# Designing a minibinder against ribosomal silencing factor RsfS

The starting design was a 94-residue minibinder that laid four strands and their loops against ribosomal silencing factor RsfS from an Omnitrophica bacterium. All structures and binding outcomes here were computed, not measured.

Target sequence: MLPKKIATTIRELAEDKKAEDVLILDVKKQSSFAHYFIITHGNTERHVTAIAENIASEMKKKGEPAWQVEGLRESKWVLLDFGSVVVHVFLKDIREFYALERLWGDAKRI

Starting binder: MKPKIKEIKLEAQDRRGKGKYDVLSVSIYEEEDNMLAAYLRVIDKNDDGLFDELEMVAAAPEMLEVVEEIAEFIEENDGVTPSELEEFLKKLLR

Predicted complex (target, then binder):
Amino acid sequence: MLPKKIATTIRELAEDKKAEDVLILDVKKQSSFAHYFIITHGNTERHVTAIAENIASEMKKKGEPAWQVEGLRESKWVLLDFGSVVVHVFLKDIREFYALERLWGDAKRI
Amino acid sequence: MKPKIKEIKLEAQDRRGKGKYDVLSVSIYEEEDNMLAAYLRVIDKNDDGLFDELEMVAAAPEMLEVVEEIAEFIEENDGVTPSELEEFLKKLLR
């Protein structure tokens, strides 16, 4: 699948599990290796787990398994590395603390 | 003012499918809450077995100095093997 299609599919999968404030950043101009970062949050660790596990399992069924999934055990910050697309699923207050989208504020949102 | 690091994971991956490793992923977990605190890729840009390009995919603010130490190690050696990087990373845990 093309990177943009991967990113929009992941947004749909996150929304299916009620992920909040799903943001796709086009980082092709800012990153040599990633095309899109996806940032979202859940309200509890269990909600974060549900979002992240759904993304991982459904993308695997579509032939696009993650290269690596980190942080799932604690589910405070889960990172899913799909290569050109990197997904961050945070607890809400962890998202606010790290403020990754402010660091990438010049990136186009889609 | 270095954060307390619980664990550093290094995983070698053949992302190009050429039968040899071309990416080293580095995951750093901090001791407080055992939470992911940084995720880096180190890339064999020239396909010569020397991993010479670091990408900071994500890092908590408190990990930025640690990430810089890793970047300086790679730059000072003009690229590193997986074993050299692993040995350096073990020193960060000490």

At the centre, binder Y39 lay across target Q68, E70, L79 and D81, hydrogen-bonding to Q68 and D81. Around it, binder K9 formed a salt bridge with target E70, and binder R15 and R41 did the same with target D81. Binder L36 rested on target E70 and W77, while binder I43, V57 and A60 met target F33, V86 and Y98, respectively.

Each step made substitutions in the parent, meaning the best binder up to that point.

## Step 1

R15→L with L36→Q brought a predicted loss in complex formation. Binder L15 gave up the salt bridge to target D81 but lay against target F33 and W67. Binder Q36 still met target W77 and no longer met E70. A polar amide may suit this spot less well than leucine, though neither substitution was tested alone.

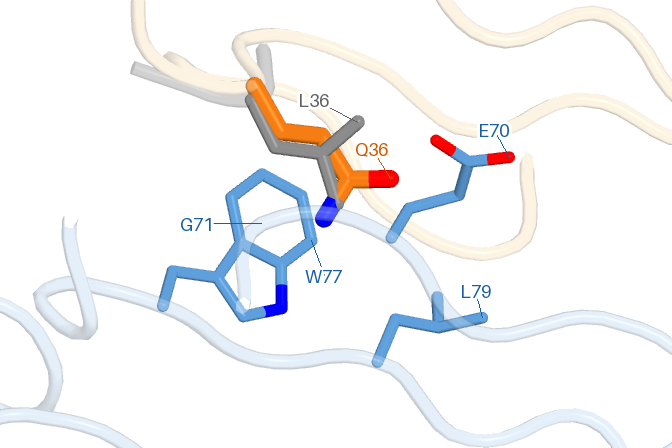
L36→Q near target E70, G71, W77 and L79, with the old side chain gray, the new one orange and target residues blue. Dashes in these pictures mark polar contacts in a single prediction; a bond that most other predictions lack is treated as absent in the text.

## Step 2

With S25→T and E53→A, the binder was predicted to hold the target more firmly. On the second strand, binder T25 kept the hydrogen bond to target Q68 and added packing against it, plausibly through its extra methyl group. Binder E53 had only grazed target S32, and alanine made no lasting contact. Both substitutions were carried forward.

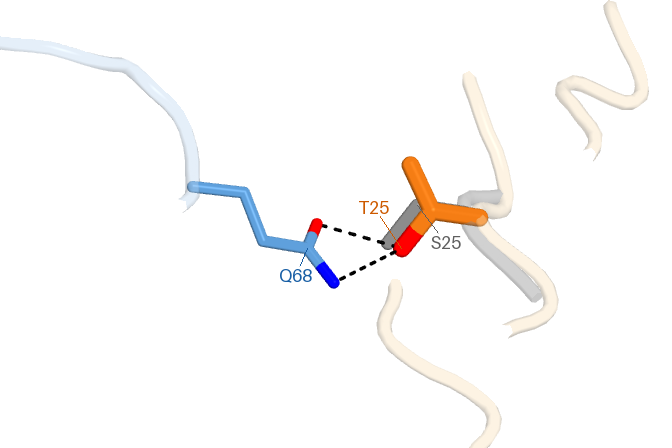
S25→T beside target Q68.

## Step 3

M35→F, A37→F and E55→D rendered the binder far less potent in predicted binding. Binder F35 kept target K76 and I94 but lost Y98, which the binder's new F37 met instead. Binder D55 preserved the contacts with target S31 and F33. The salt bridge from binder D33 to target K76 disappeared, suggesting that the added rings displaced that loop.

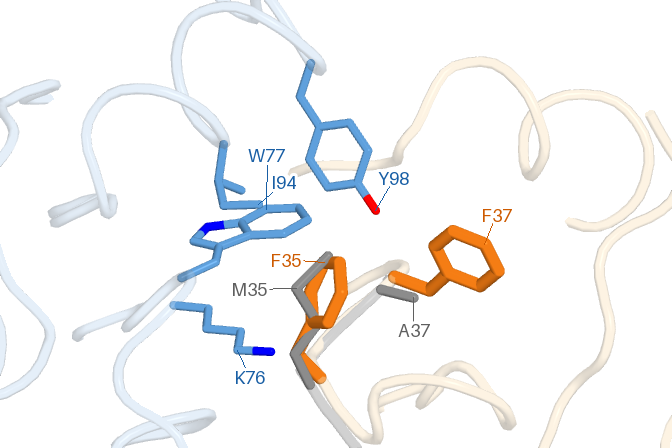
M35→F and A37→F with target K76, W77, I94 and Y98.

## Step 4

For D14→E, A37→F and E55→A, the computed consequence was a loss of binding. Binder A55 still touched target F33 but could not hydrogen-bond to target S31, and binder D33 again parted from target K76. Binder positions 14 and 37 made little contact before or after, so those lost polar links offer a possible explanation.

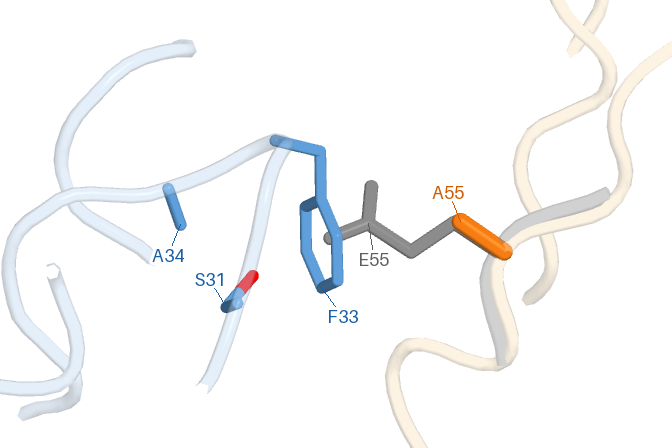
E55→A near target S31, F33 and A34.

## Step 5

With Y29→R and Y39→S, the modelled hold on the target was far weaker. Binder R29 traded contact with target G71 for salt bridges to target E70 and E74, while binder K9 lost its bridge to E70. Serine at binder 39 lost the hydrogen bonds to target Q68 and D81 and nearly all the packing. The new charge pairs apparently could not replace two well-seated tyrosines.

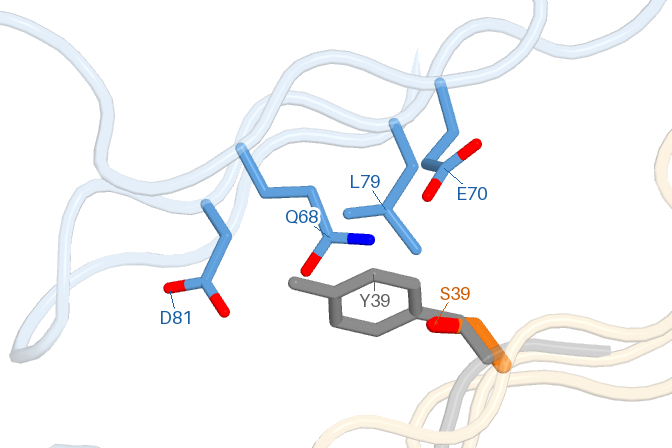
Y39→S facing target Q68, E70, L79 and D81.

## Step 6

E11→Q, L36→R and E62→R made the binder much less potent in predicted binding. Binder Q11 removed a like-charge pairing with target E70, binder R36 gained a salt bridge to E70 and a hydrogen bond to the target W77 backbone, and binder R62 reached target F97. These favorable-looking contacts do not explain the result, although binder T25 and S27 did lose packing on target Q68 and E70.

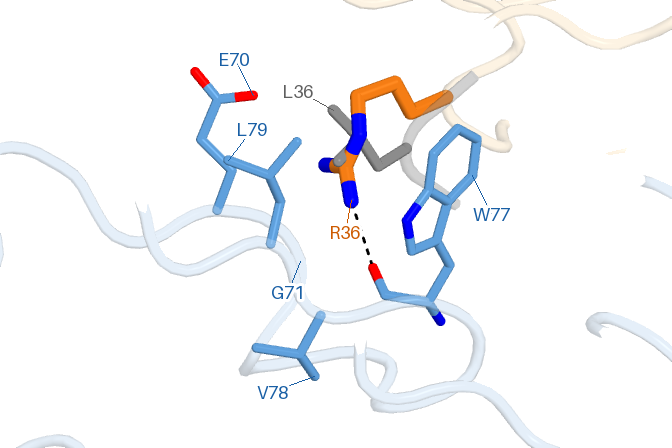
L36→R among target E70, G71, W77, V78 and L79.

## Step 7

Combining L36→R and A58→N led to a large predicted loss in complex formation. The binder could no longer be placed reliably on the target, so no new contacts could be read. Both original side chains had rested against target W77, which suggests that this ring tolerates larger, polar neighbors poorly.

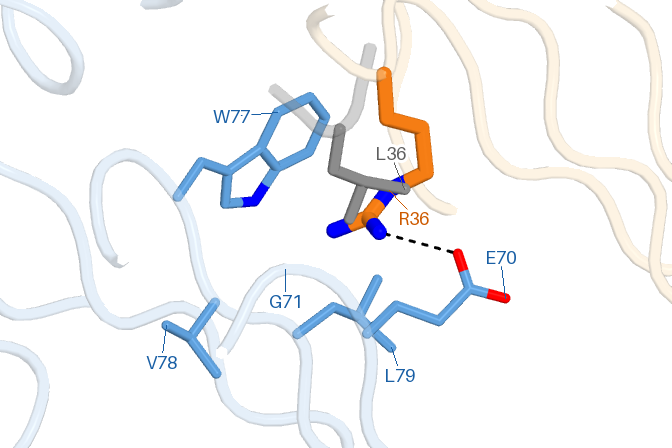
L36→R shown with target E70, G71, W77, V78 and L79.

## Step 8

With L36→I, A37→F and A60→R, the binder was expected to grip the target far less firmly. Binder I36 retained target E70 and W77, binder R60 added a hydrogen bond to target Y98, and binder F37 found no stable partner. Binder D33 and M35 lost their respective contacts with target K76 and Y98, perhaps because the altered shapes shifted their loop.

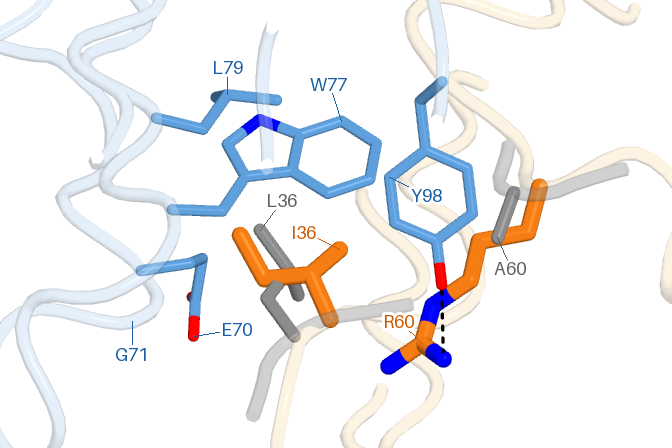
L36→I and A60→R with target E70, G71, W77, L79 and Y98.

## Step 9

V57→I and A58→G rendered the binder more potent in predicted binding. On the fourth strand, the larger I57 kept target V86 and also reached target F37, while G58 gave up most of the contact with target W77. Binder E55 and P61 gained packing on target S31 and F97, so removing a methyl group may have let the strand settle differently. This design became the parent.

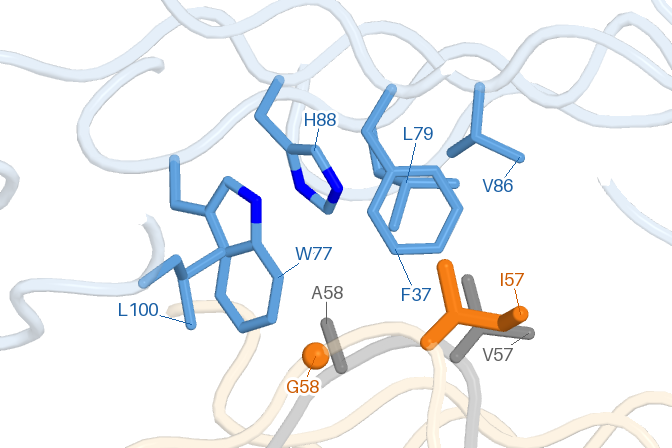
V57→I and A58→G against target F37, W77, L79, V86, H88 and L100.

## Step 10

The predicted effect of K9→E with R15→H on complex formation was a loss. Reversing the charge at binder 9 turned a salt bridge with target E70 into two neighboring acids, a likely source of repulsion. Binder H15 also left target W67 and D81 for F33 and G83, and its share in the result is unknown.

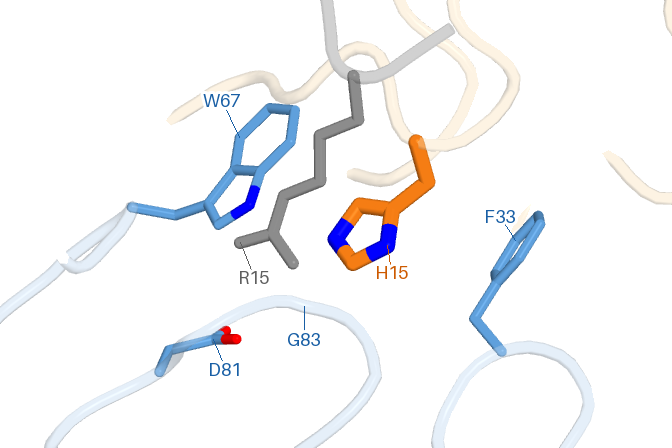
R15→H near target F33, W67, D81 and G83.

## Step 11

With T25→G, L36→R and M56→W, the computed hold on the target weakened greatly. Binder G25 had no side chain to offer target Q68. Binder R36 hydrogen-bonded to the target W77 backbone, but binder Y29 came away from target G71. New packing of binder W56 on target L100 and L103 apparently did not compensate.

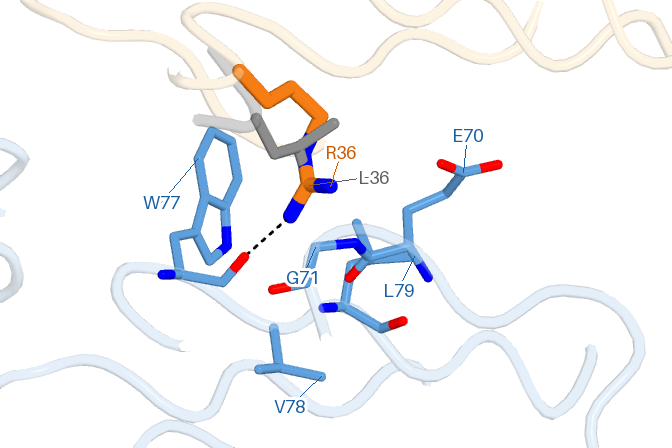
L36→R beside target E70, G71, W77, V78 and L79.

## Step 12

R15→K, Y39→H and A59→R left the binder less potent in predicted binding. Binder H39 kept only target L79, losing the hydrogen bonds to target Q68 and D81, probably because histidine lacks tyrosine's reach. Binder K15 stayed on target W67 without bridging to D81, and binder R59 merely brushed the surface.

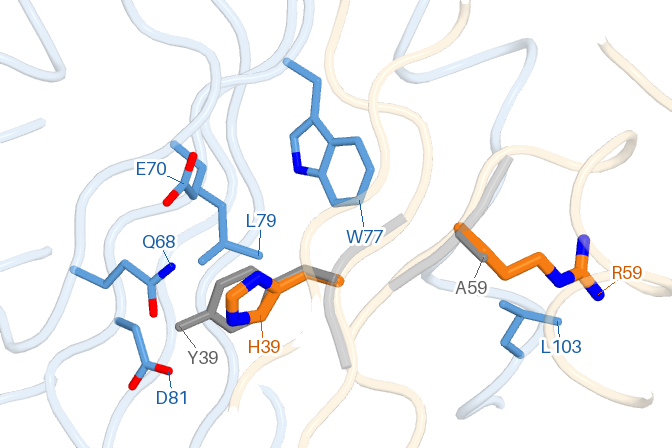
Y39→H and A59→R with target Q68, E70, W77, L79, D81 and L103.

## Step 13

A38→L, R41→F and I43→L together produced a large loss in predicted binding. No dependable bound arrangement emerged for this altered third strand. In the parent, binder R41 had paired with target D81 and hydrogen-bonded to the target G83 backbone, while binder I43 lay on target F33. A phenylalanine side chain can make neither polar link, so R41→F is a plausible but unproven cause.

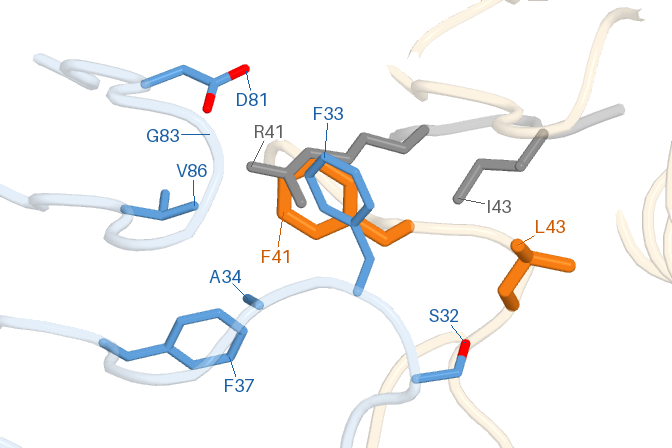
R41→F and I43→L with target S32, F33, A34, F37, D81, G83 and V86.

## Step 14

With L36→I and E55→A, the binder was predicted to hold the target much less firmly. Binder A55 lost both the hydrogen bond and the packing with target S31. Binder I36 still met target E70 and W77, yet binder T25 and Y29 lost packing on target Q68 and G71. The missing bond and isoleucine's different branching may both have mattered.

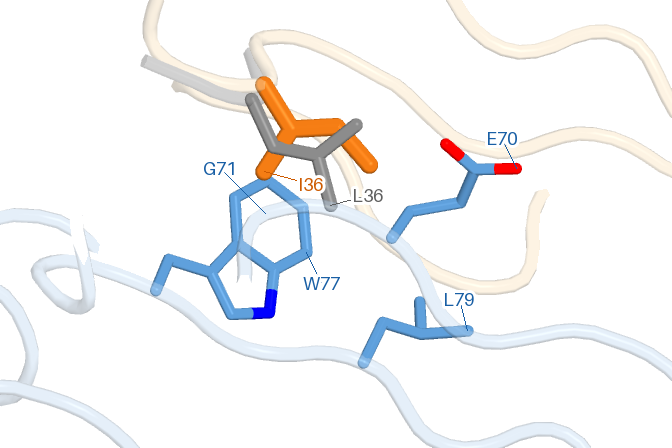
L36→I against target E70, G71, W77 and L79.

## Step 15

Y29→E and M56→W sharply reduced the binder's modelled potency. Binder E29 lost tyrosine's hydrogen bonds to target E70 and the G71 backbone, and an acid is presumably unwelcome beside that acidic patch. Binder W56 reached target L103, but whether its bulk helped or hurt could not be separated out.

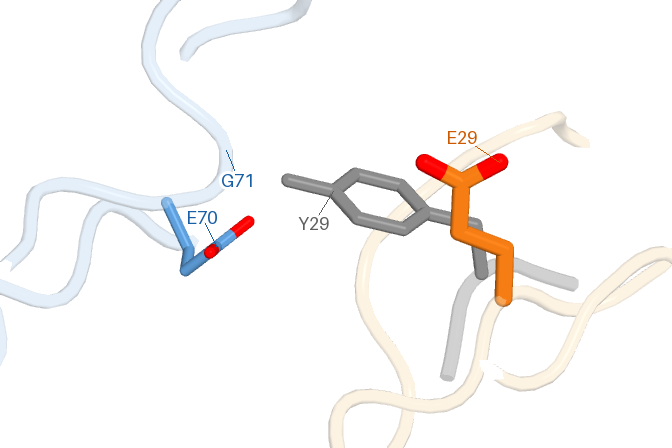
Y29→E near target E70 and G71.

## Step 16

M35→N with I57→V made essentially no difference to predicted complex formation, and the parent was retained. Binder N35 kept target K76 and let go of I94, while binder V57 touched target F37 and V86 as isoleucine had. This hints that G58 mattered more than I57 in step 9, although the two substitutions here could have offset each other.

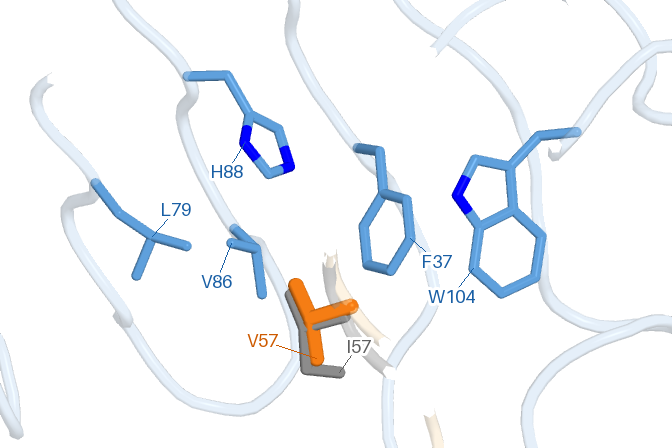
I57→V among target F37, L79, V86, H88 and W104.

## Step 17

With R15→A, N34→G and M35→N, the binder's predicted hold became firmer. Binder A15 gave up the salt bridge to target D81 but lay against target F33 and W67, which also gained contacts from binder R16 and Q13, respectively. Binder G34 largely released target E74, binder N35 picked it up, and binder Y39 gained target W77. Smaller loop residues may have allowed a closer fit. All three substitutions were kept.

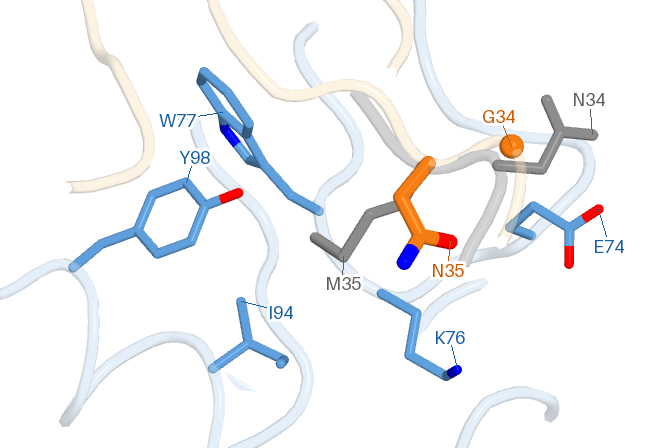
M35→N and N34→G with target E74, K76, W77, I94 and Y98.

## Step 18

A37→L and I43→A rendered the binder less potent in computed binding. Binder L37 only skimmed target W77 despite its size, and binder A43 kept target F33 but lost S32. Binder Y29, N35 and Y39 each shed a packing contact, consistent with a looser fit from added bulk at one site, lost bulk at the other, or both.

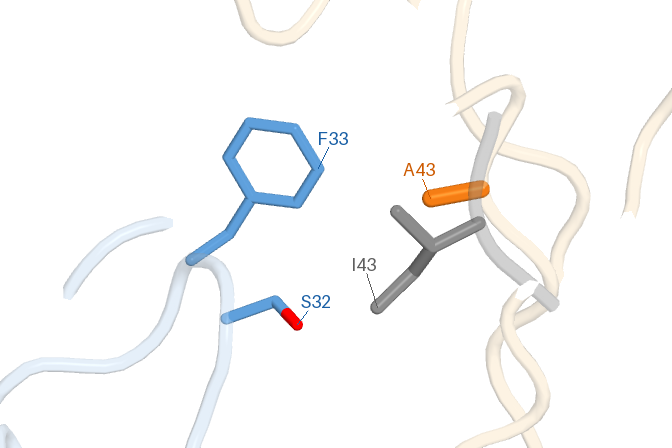
I43→A beside target S32 and F33.

## The final design

The best design came from step 17 and carried R15→A, S25→T, N34→G, M35→N, E53→A, V57→I and A58→G. It was predicted to bind far better than the starting design, with a confidently modelled interface.

Final binder: MKPKIKEIKLEAQDARGKGKYDVLTVSIYEEEDGNLAAYLRVIDKNDDGLFDALEMIGAAPEMLEVVEEIAEFIEENDGVTPSELEEFLKKLLR

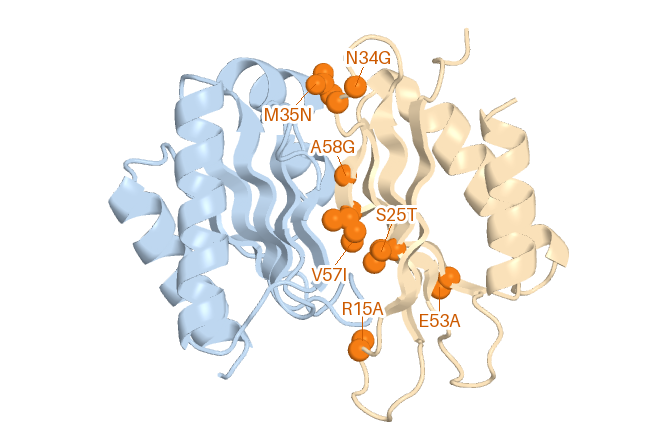
The final complex, with the target pale blue, the binder pale orange and side chains that differ from the start as orange spheres.

## What the target wants from a binder

The predictions favored keeping the binder residues that covered target Q68, E70, W77 and D81. These were tyrosines at 29 and 39 for combined packing and hydrogen bonding, leucine at 36, and positive side chains at 9 and 41 opposite the two acids. Threonine at binder 25 suited target Q68, while glutamate at binder 55 and isoleucine at 43 suited the target loop from S31 to F33. Improved designs had small residues at binder 15, 34 and 58, and either valine or isoleucine appeared to serve at 57.

The predictions disfavored acids at binder 9 or 29 near target E70, bulky residues at binder 37, tryptophan at 56, shorter side chains at 39 or 55, and every replacement tried for L36, even isoleucine. Because substitutions always came in groups, each of these preferences is an inference. Overall, the predictions favored a close fit around the central contacts over extra salt bridges or added bulk.